Student: The target is a putative thioesterase from Gynuella sunshinyii.

Target sequence: MTDIQQQAAWTVRIPFHDVDMHGHVHNSVYFPYCETAITEYLRQQGLSEVFSPTAHDYAYHVHKVEFTFHRPSFFEQQLYFHVQPAKLSRTTIEFRVSVYATEEPTPRVQARIVWVCVQNRQIRVQAIAPAVREALIPLLES

Starting minibinder: MSEEEFEEKKEFIKEFQTPNLNLELYPDDDELVLVIEYTSDDGFSVEFLFIYAKESLSISVESLKQEVLLALDYIYRKYIRIYIQ

In silico complex, binder last:
Amino acid sequence: MTDIQQQAAWTVRIPFHDVDMHGHVHNSVYFPYCETAITEYLRQQGLSEVFSPTAHDYAYHVHKVEFTFHRPSFFEQQLYFHVQPAKLSRTTIEFRVSVYATEEPTPRVQARIVWVCVQNRQIRVQAIAPAVREALIPLLES
Amino acid sequence: MSEEEFEEKKEFIKEFQTPNLNLELYPDDDELVLVIEYTSDDGFSVEFLFIYAKESLSISVESLKQEVLLALDYIYRKYIRIYIQ
Repeated sequence: MTDIQQQAAWTVRIPFHDVDMHGHVHNSVYFPYCETAITEYLRQQGLSEVFSPTAHDYAYHVHKVEFTFHRPSFFEQQLYFHVQPAKLSRTTIEFRVSVYATEEPTPRVQARIVWVCVQNRQIRVQAIAPAVREALIPLLES
Repeated sequence: MSEEEFEEKKEFIKEFQTPNLNLELYPDDDELVLVIEYTSDDGFSVEFLFIYAKESLSISVESLKQEVLLALDYIYRKYIRIYIQ
């Protein structure tokens, strides 16, 4: 098992419904895939409750998403999603997600996904909870 | 991609422009960049940048249409779900 396979937060084998008639993955599916990978990463870090949208008077909205598509993926390919919290501001969290196929040294897709903390059910930006900040700082990319 | 193919793609995305939804398509060196920006009436915004590297520049107009429609559908589902409550 390679380091890429051991370090992935989430993996998926590309299903039939996520590809076009030629077997190519629709690029738009990487968005829900990355959201799943980030959620799974946070679960693995013991942070599911801290980020639960129903457990607090605050929640996280997606504020910015950037995808860079290097190479296409295909039906039945196994993809490995590496998640890295990369940056914290007072109100935002940036995650970087890199997507690899089996045994490939370079990613097929790279994503930057920025969450902003808002008061639950309202559009009012607020600071990241201190417990979230304390949990994420040691996980940031060095 | 030829200038004719690029102009077809630009004409396609014009159909989605609204006061709340801005789409732009432009070349940047060896890459193609699609920007989709949604701004709510309250001023909250979400921005999507799709960067197609050189190896991916074979995207047809039909494939781009599918990507844009799927991305827009996902944006509205995610954004509306958060604000419906």

Every structure and binding outcome here is computed rather than measured.

The first round is V46L/F48G/E67Y. Binder V46 grazes target V62 and H63, F48 rests against target F31 and V65, and E67 hydrogen-bonds to the target backbone at N27 and S28. What is the predicted effect on affinity?

Tutor: It falls sharply. L46 makes fuller contact, but G48 only brushes target V65, and Y67 touches target N27 without the hydrogen bonds. Losing both aromatic packing and polar anchoring probably outweighs any gain.

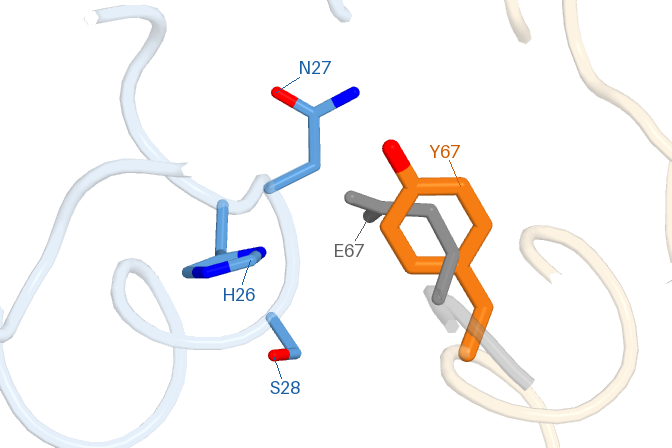
E67Y beside target H26, N27 and S28, with the old side chain gray, the new one orange and target residues blue. Only one of the repeated predictions is pictured each time, with dashes for its possible hydrogen bonds; some don't hold up in repeat predictions, and the text doesn't count them.

Student: E67A/A71G changes that same glutamate and an alanine that skims target S28. Would the complex be more or less stable?

Tutor: Less stable, in the prediction. A67 loses the hydrogen bonds, and G71 has no lasting contact. Glycine may also loosen the binder's second helix, where both sit.

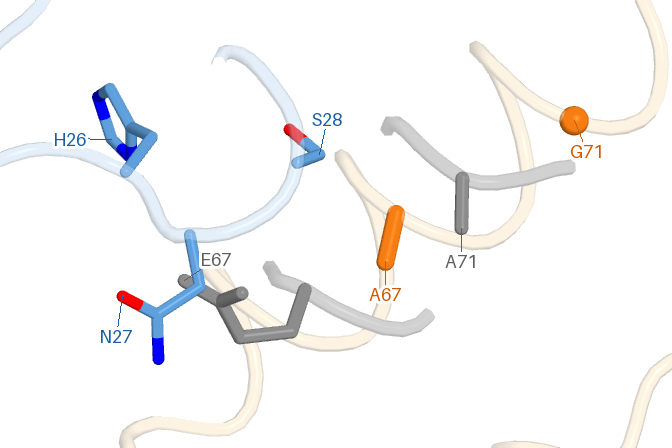
E67A/A71G near target H26, N27 and S28.

Student: Next is S45L/F48R/Y74E. Binder S45 has a backbone hydrogen bond to target H63, F48 covers target F31 and V65, and Y74 meets target F31 and P32 while hydrogen-bonding to E35. Better, worse or a tie?

Tutor: Far worse, as modelled. No reliable bound arrangement emerges, so new contacts are unknown. Replacing aromatics with charges beside a hydrophobic patch is a plausible cause.

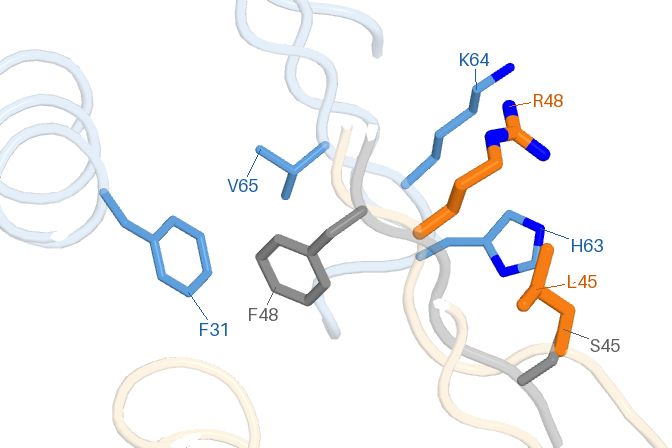
F48R and S45L laid onto the earlier design's pose, with target F31, H63, K64 and V65.

Student: In L49I/S63E, L49 on the binder's third strand pairs its backbone with target V65 and F67 and leans on E66. Binder S63 has no regular partner. Is binding enhanced?

Tutor: Yes, it is predicted to be, and this becomes the working design. I49 keeps the same contacts, while E63 lands near the like-charged target D20, so contacts don't explain the gain. Isoleucine's branched side chain favors strands, which may help.

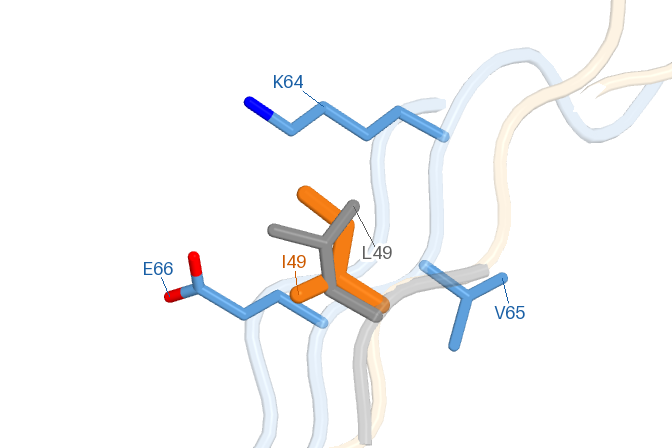
L49I alongside target K64, V65 and E66.

Student: E63P/Y74L replaces that new glutamate and the tyrosine, now lying against target F31 and V62. Suppose I say this impairs recognition. True?

Tutor: True, by the prediction. P63 makes no sustained contact, and L74 touches target F31 and P32 but leaves V62. Proline may disturb the helix, and leucine offers less reach than tyrosine.

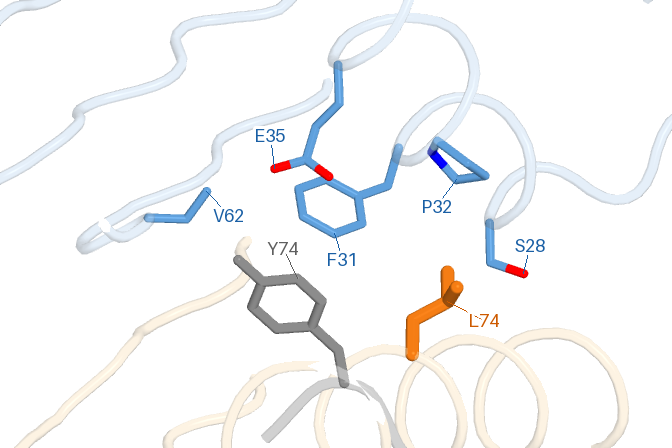
Y74L with target S28, F31, P32, E35 and V62.

Student: Take S45V/S58N/E67D. Binder S45 still bonds to target H63, S58 is in a loop with no settled contact, and E67 touches target N27 and hydrogen-bonds to the backbone of S28. Would skipping it mean missing a better binder?

Tutor: Yes, it is expected to bind better, and it becomes the working design. V45 keeps the backbone bond, N58 stays unengaged, and D67 hydrogen-bonds to target N27 while keeping a backbone bond with S28. The shorter acid may fit better, and valine suits a strand, but neither is tested alone.

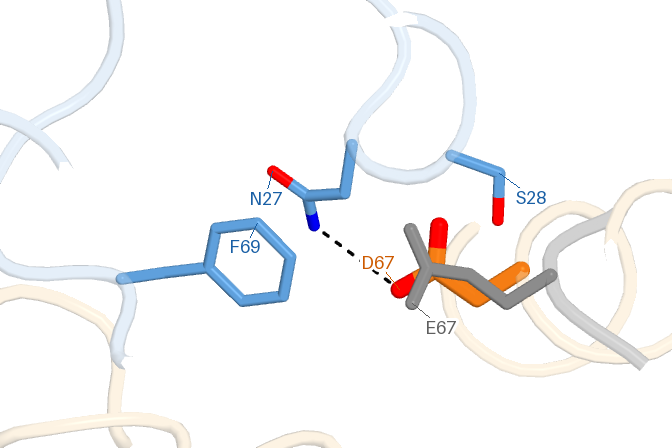
E67D with target N27, S28 and F69.

Student: Now I51Q/Y74N. Binder I51 pairs with the target backbone at F67 and F69 and lies across E66 and T68. Y74 contacts target F31 and hydrogen-bonds to E35. How does affinity respond?

Tutor: Predicted affinity decreases. Q51 preserves the contacts, while N74 retains target F31 but loses E35. Asparagine is probably too short to replace the ring, and glutamine may support the strand less well.

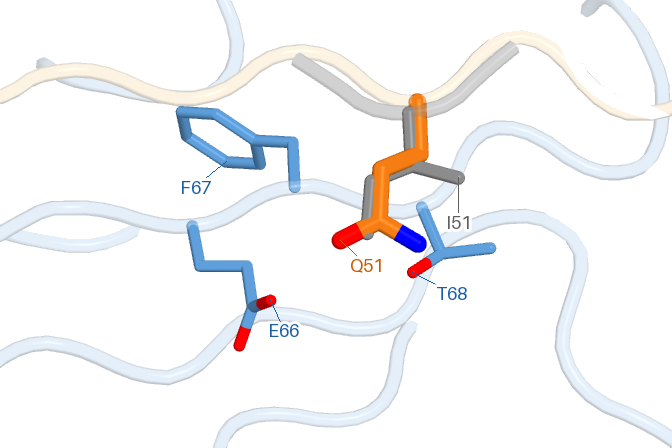
I51Q across from target E66, F67 and T68.

Student: With L70F/Y79T, both on the second helix, binder L70 starts against target H26 and S28, and Y79 has no consistent contact. Does the complex gain or lose stability?

Tutor: It gains a great deal in the model, making this the working design. F70 reaches target F31 as well as S28, and T79 nestles against target H61 and hydrogen-bonds to it. Binder K54 and E55 also engage target H70, though binder F48 leaves target F31. Aromatic packing and the new polar contact could both contribute.

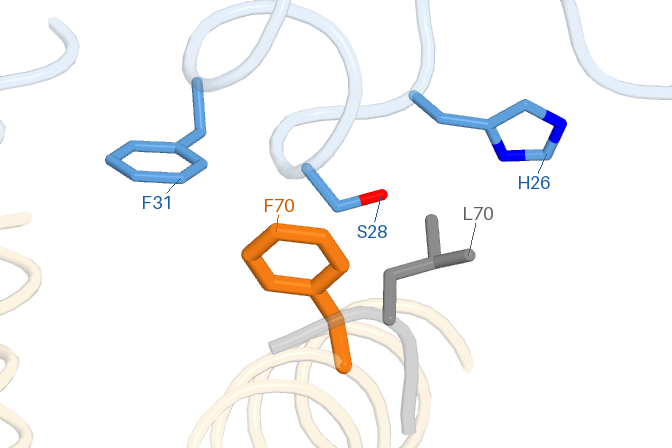
L70F near target H26, S28 and F31.

Student: Then I51M/E63R/F70Y. Binder I51 spans target E66 and T68, E63 hydrogen-bonds to target H24 near D20, and F70 sits against target S28 and F31. Which label fits: better, worse or tie?

Tutor: Worse, by a large predicted margin. M51 keeps its contacts and R63 forms a salt bridge with target D20, but the H24 bond goes. Y70 loses target F31, and binder K54 and E55 release target H70. The added hydroxyl may fit poorly; the salt bridge doesn't rescue this combination.

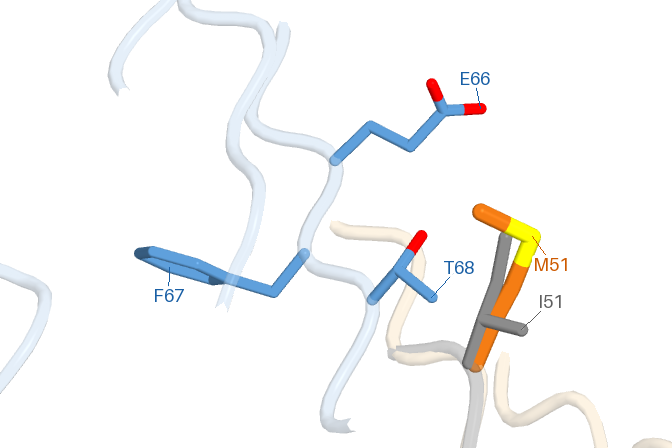
I51M beside target E66, F67 and T68.

Student: Y52D/E63M changes a tyrosine resting on target F69 and the glutamate bonded to target H24. Does it strengthen binding?

Tutor: No, predicted binding is greatly diminished. D52 gives up target F69 for a hydrogen bond to N27, M63 finds no partner, and the K54 and E55 contacts with target H70 vanish. The new bond probably cannot repay the lost aromatic packing and H24 bond.

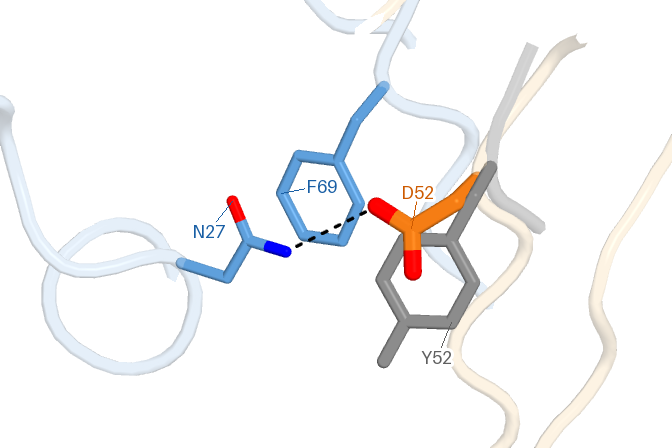
Y52D with target N27 and F69.

Student: For D67N/I82Y, binder D67 hydrogen-bonds to target N27, and I82 touches target I123. Is it true that recognition would suffer?

Tutor: True, and severely in the prediction. N67 bonds to the target backbone at S28 instead, Y82 still meets target I123, and the binder loop loses its hold on target H70. The aspartate's charge may matter, or tyrosine may be too bulky.

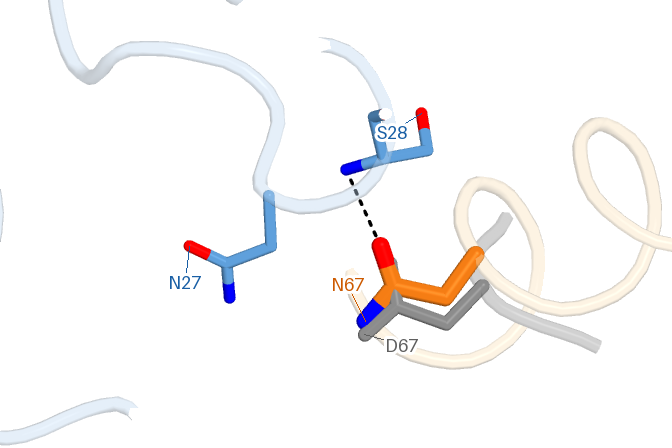
D67N near target N27 and S28.

Student: In E47W/K54T, binder E47 pairs with the target backbone at H63 and V65, and K54 lies along target H70. If I drop this variant, do I lose a better binder?

Tutor: No, modelled binding declines. W47 keeps the pairing and adds contact with target H63 and K64, but T54 disengages, and binder E55 loses target H70 and R71. Weaker loop attachment may outweigh the added surface.

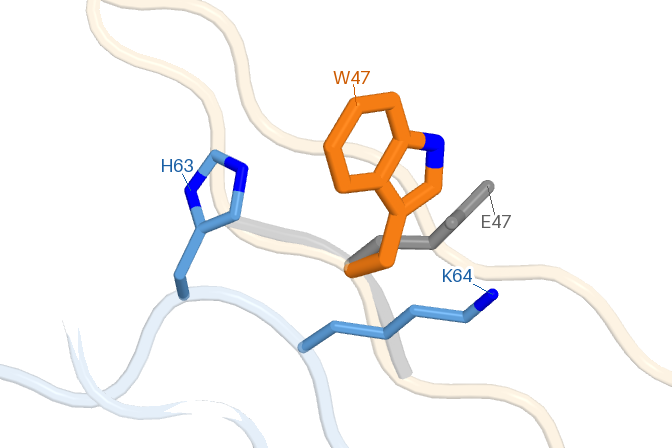
E47W beside target H63 and K64.

Student: V45L/I49L alters the strand where V45 bonds to target H63, and I49 pairs with target V65 and F67 beside E66. What happens to affinity?

Tutor: It is computed to decrease. Both leucines keep the backbone bonds, and L45 adds packing against target H63. Valine and isoleucine branch close to the backbone and may hold the strand better. That agrees with the earlier gains, though neither position is isolated.

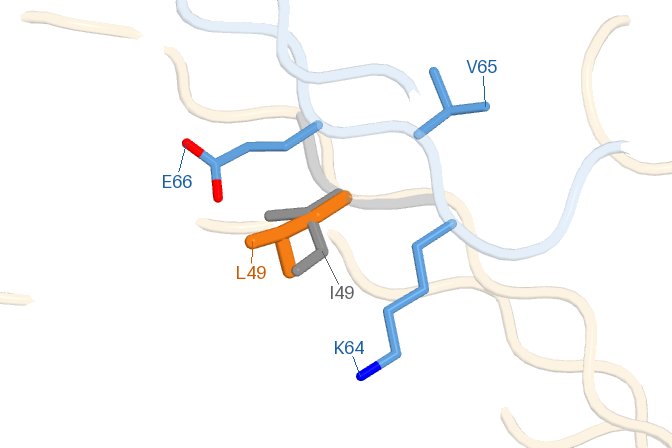
I49L with target K64, V65 and E66.

Student: Consider I59L/I82L. Binder I59, in the loop, just brushes target N27, and I82 meets target I123. Is the complex more stable or less?

Tutor: About equally stable, as predicted, so the working design stays. L59 loses a marginal contact and L82 keeps target I123. These positions seem to tolerate a similar hydrophobic side chain.

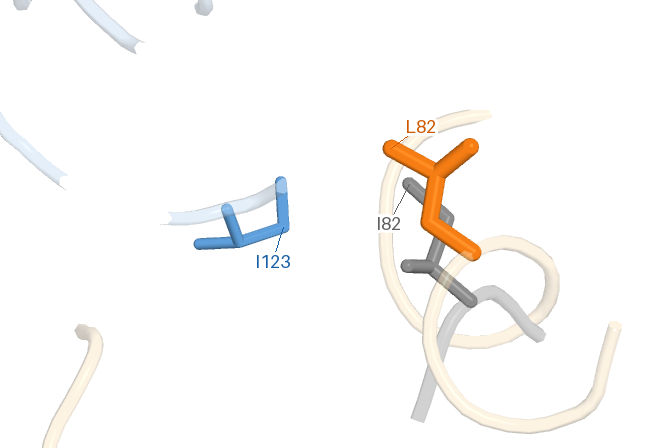
I82L next to target I123.

Student: In A53L/D67E, binder A53 pairs with the backbone of target F69, and D67 bonds to target N27. Would you call it better, worse or tied?

Tutor: Much worse, in the prediction. L53 adds contact with target T68, and E67 bonds to the backbone of target N27, but binder K54 and E55 lose target H70. The longer side chains may displace the strand's end and the helix.

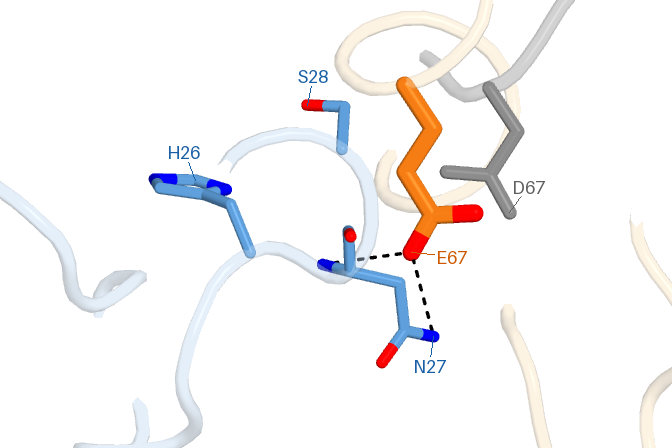
D67E near target H26, N27 and S28.

Student: F48L/I49E changes F48, resting on target V65, and I49, against target E66. Does binding improve?

Tutor: No, it is expected to weaken. L48 touches target F31 and V65, and E49 keeps the pairing but brings negative charge beside target E66. Repulsion is a plausible cause, and binder K54 and E55 again lose target H70.

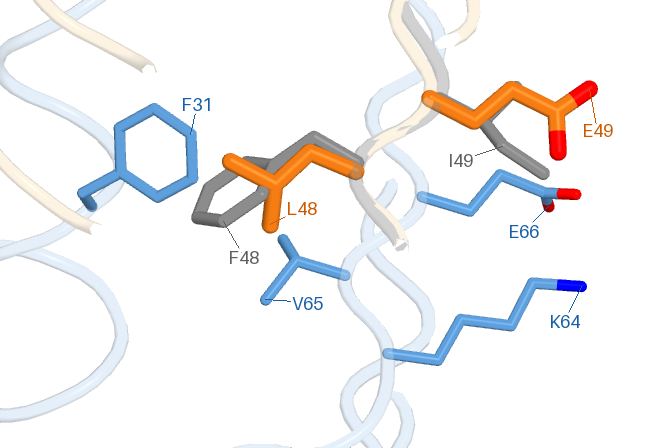
F48L/I49E with target F31, K64, V65 and E66.

Student: A53L/Q66R changes the alanine paired with target F69 and a glutamine hydrogen-bonded to target H26. My claim is that recognition is impaired. Is it?

Tutor: Yes, according to the model. R66 keeps that bond and adds packing, while L53 touches target T68 and H70. Yet binder K54 and S56 lose contacts with target H70. Both A53L variants unsettle this loop, suggesting crowding, although variants retaining alanine can do so too.

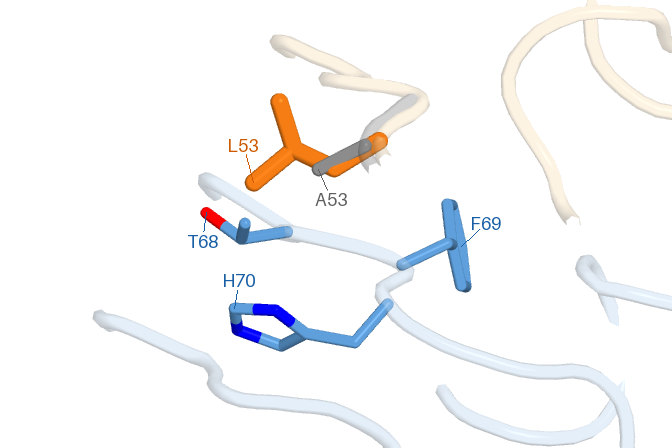
A53L beside target T68, F69 and H70.

Student: Which design comes out best overall?

Tutor: The one carrying S45V/L49I/S58N/S63E/E67D/L70F/Y79T. It is predicted to bind far better than the start, with a confidently modelled interface.

Final sequence: MSEEEFEEKKEFIKEFQTPNLNLELYPDDDELVLVIEYTSDDGFVVEFIFIYAKESLNISVEELKQDVLFALDYIYRKTIRIYIQ

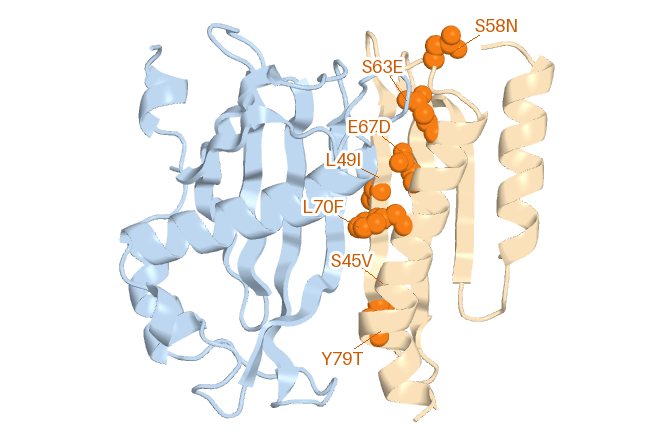
The final complex, with the target pale blue, the binder pale orange and side chains that differ from the start as orange spheres.

Student: So what does this target want from a binder?

Tutor: The predictions favor a strand, binder positions 45 to 53, paired with the target backbone from H63 to F69. Branched V45, I49 and I51 suit it, with aromatic F48, F50 and Y52 covering target V65, F67 and F69. Small A53 leads into a loop that holds target H70.

On the helix, they favor E63, Q66 and D67 hydrogen-bonding to target H24, H26 and N27, aromatic F70 and Y74 against target F31, and small, polar T79 at target H61. Binder F44, Y83 and isoleucine or leucine at 82 cover target I123.

They disfavor glycine or proline in the helix, charges replacing the aromatics, an acid facing target E66, and extra bulk that comes at the cost of the loop's contacts. Since the mutations come in groups, each individual preference remains an inference.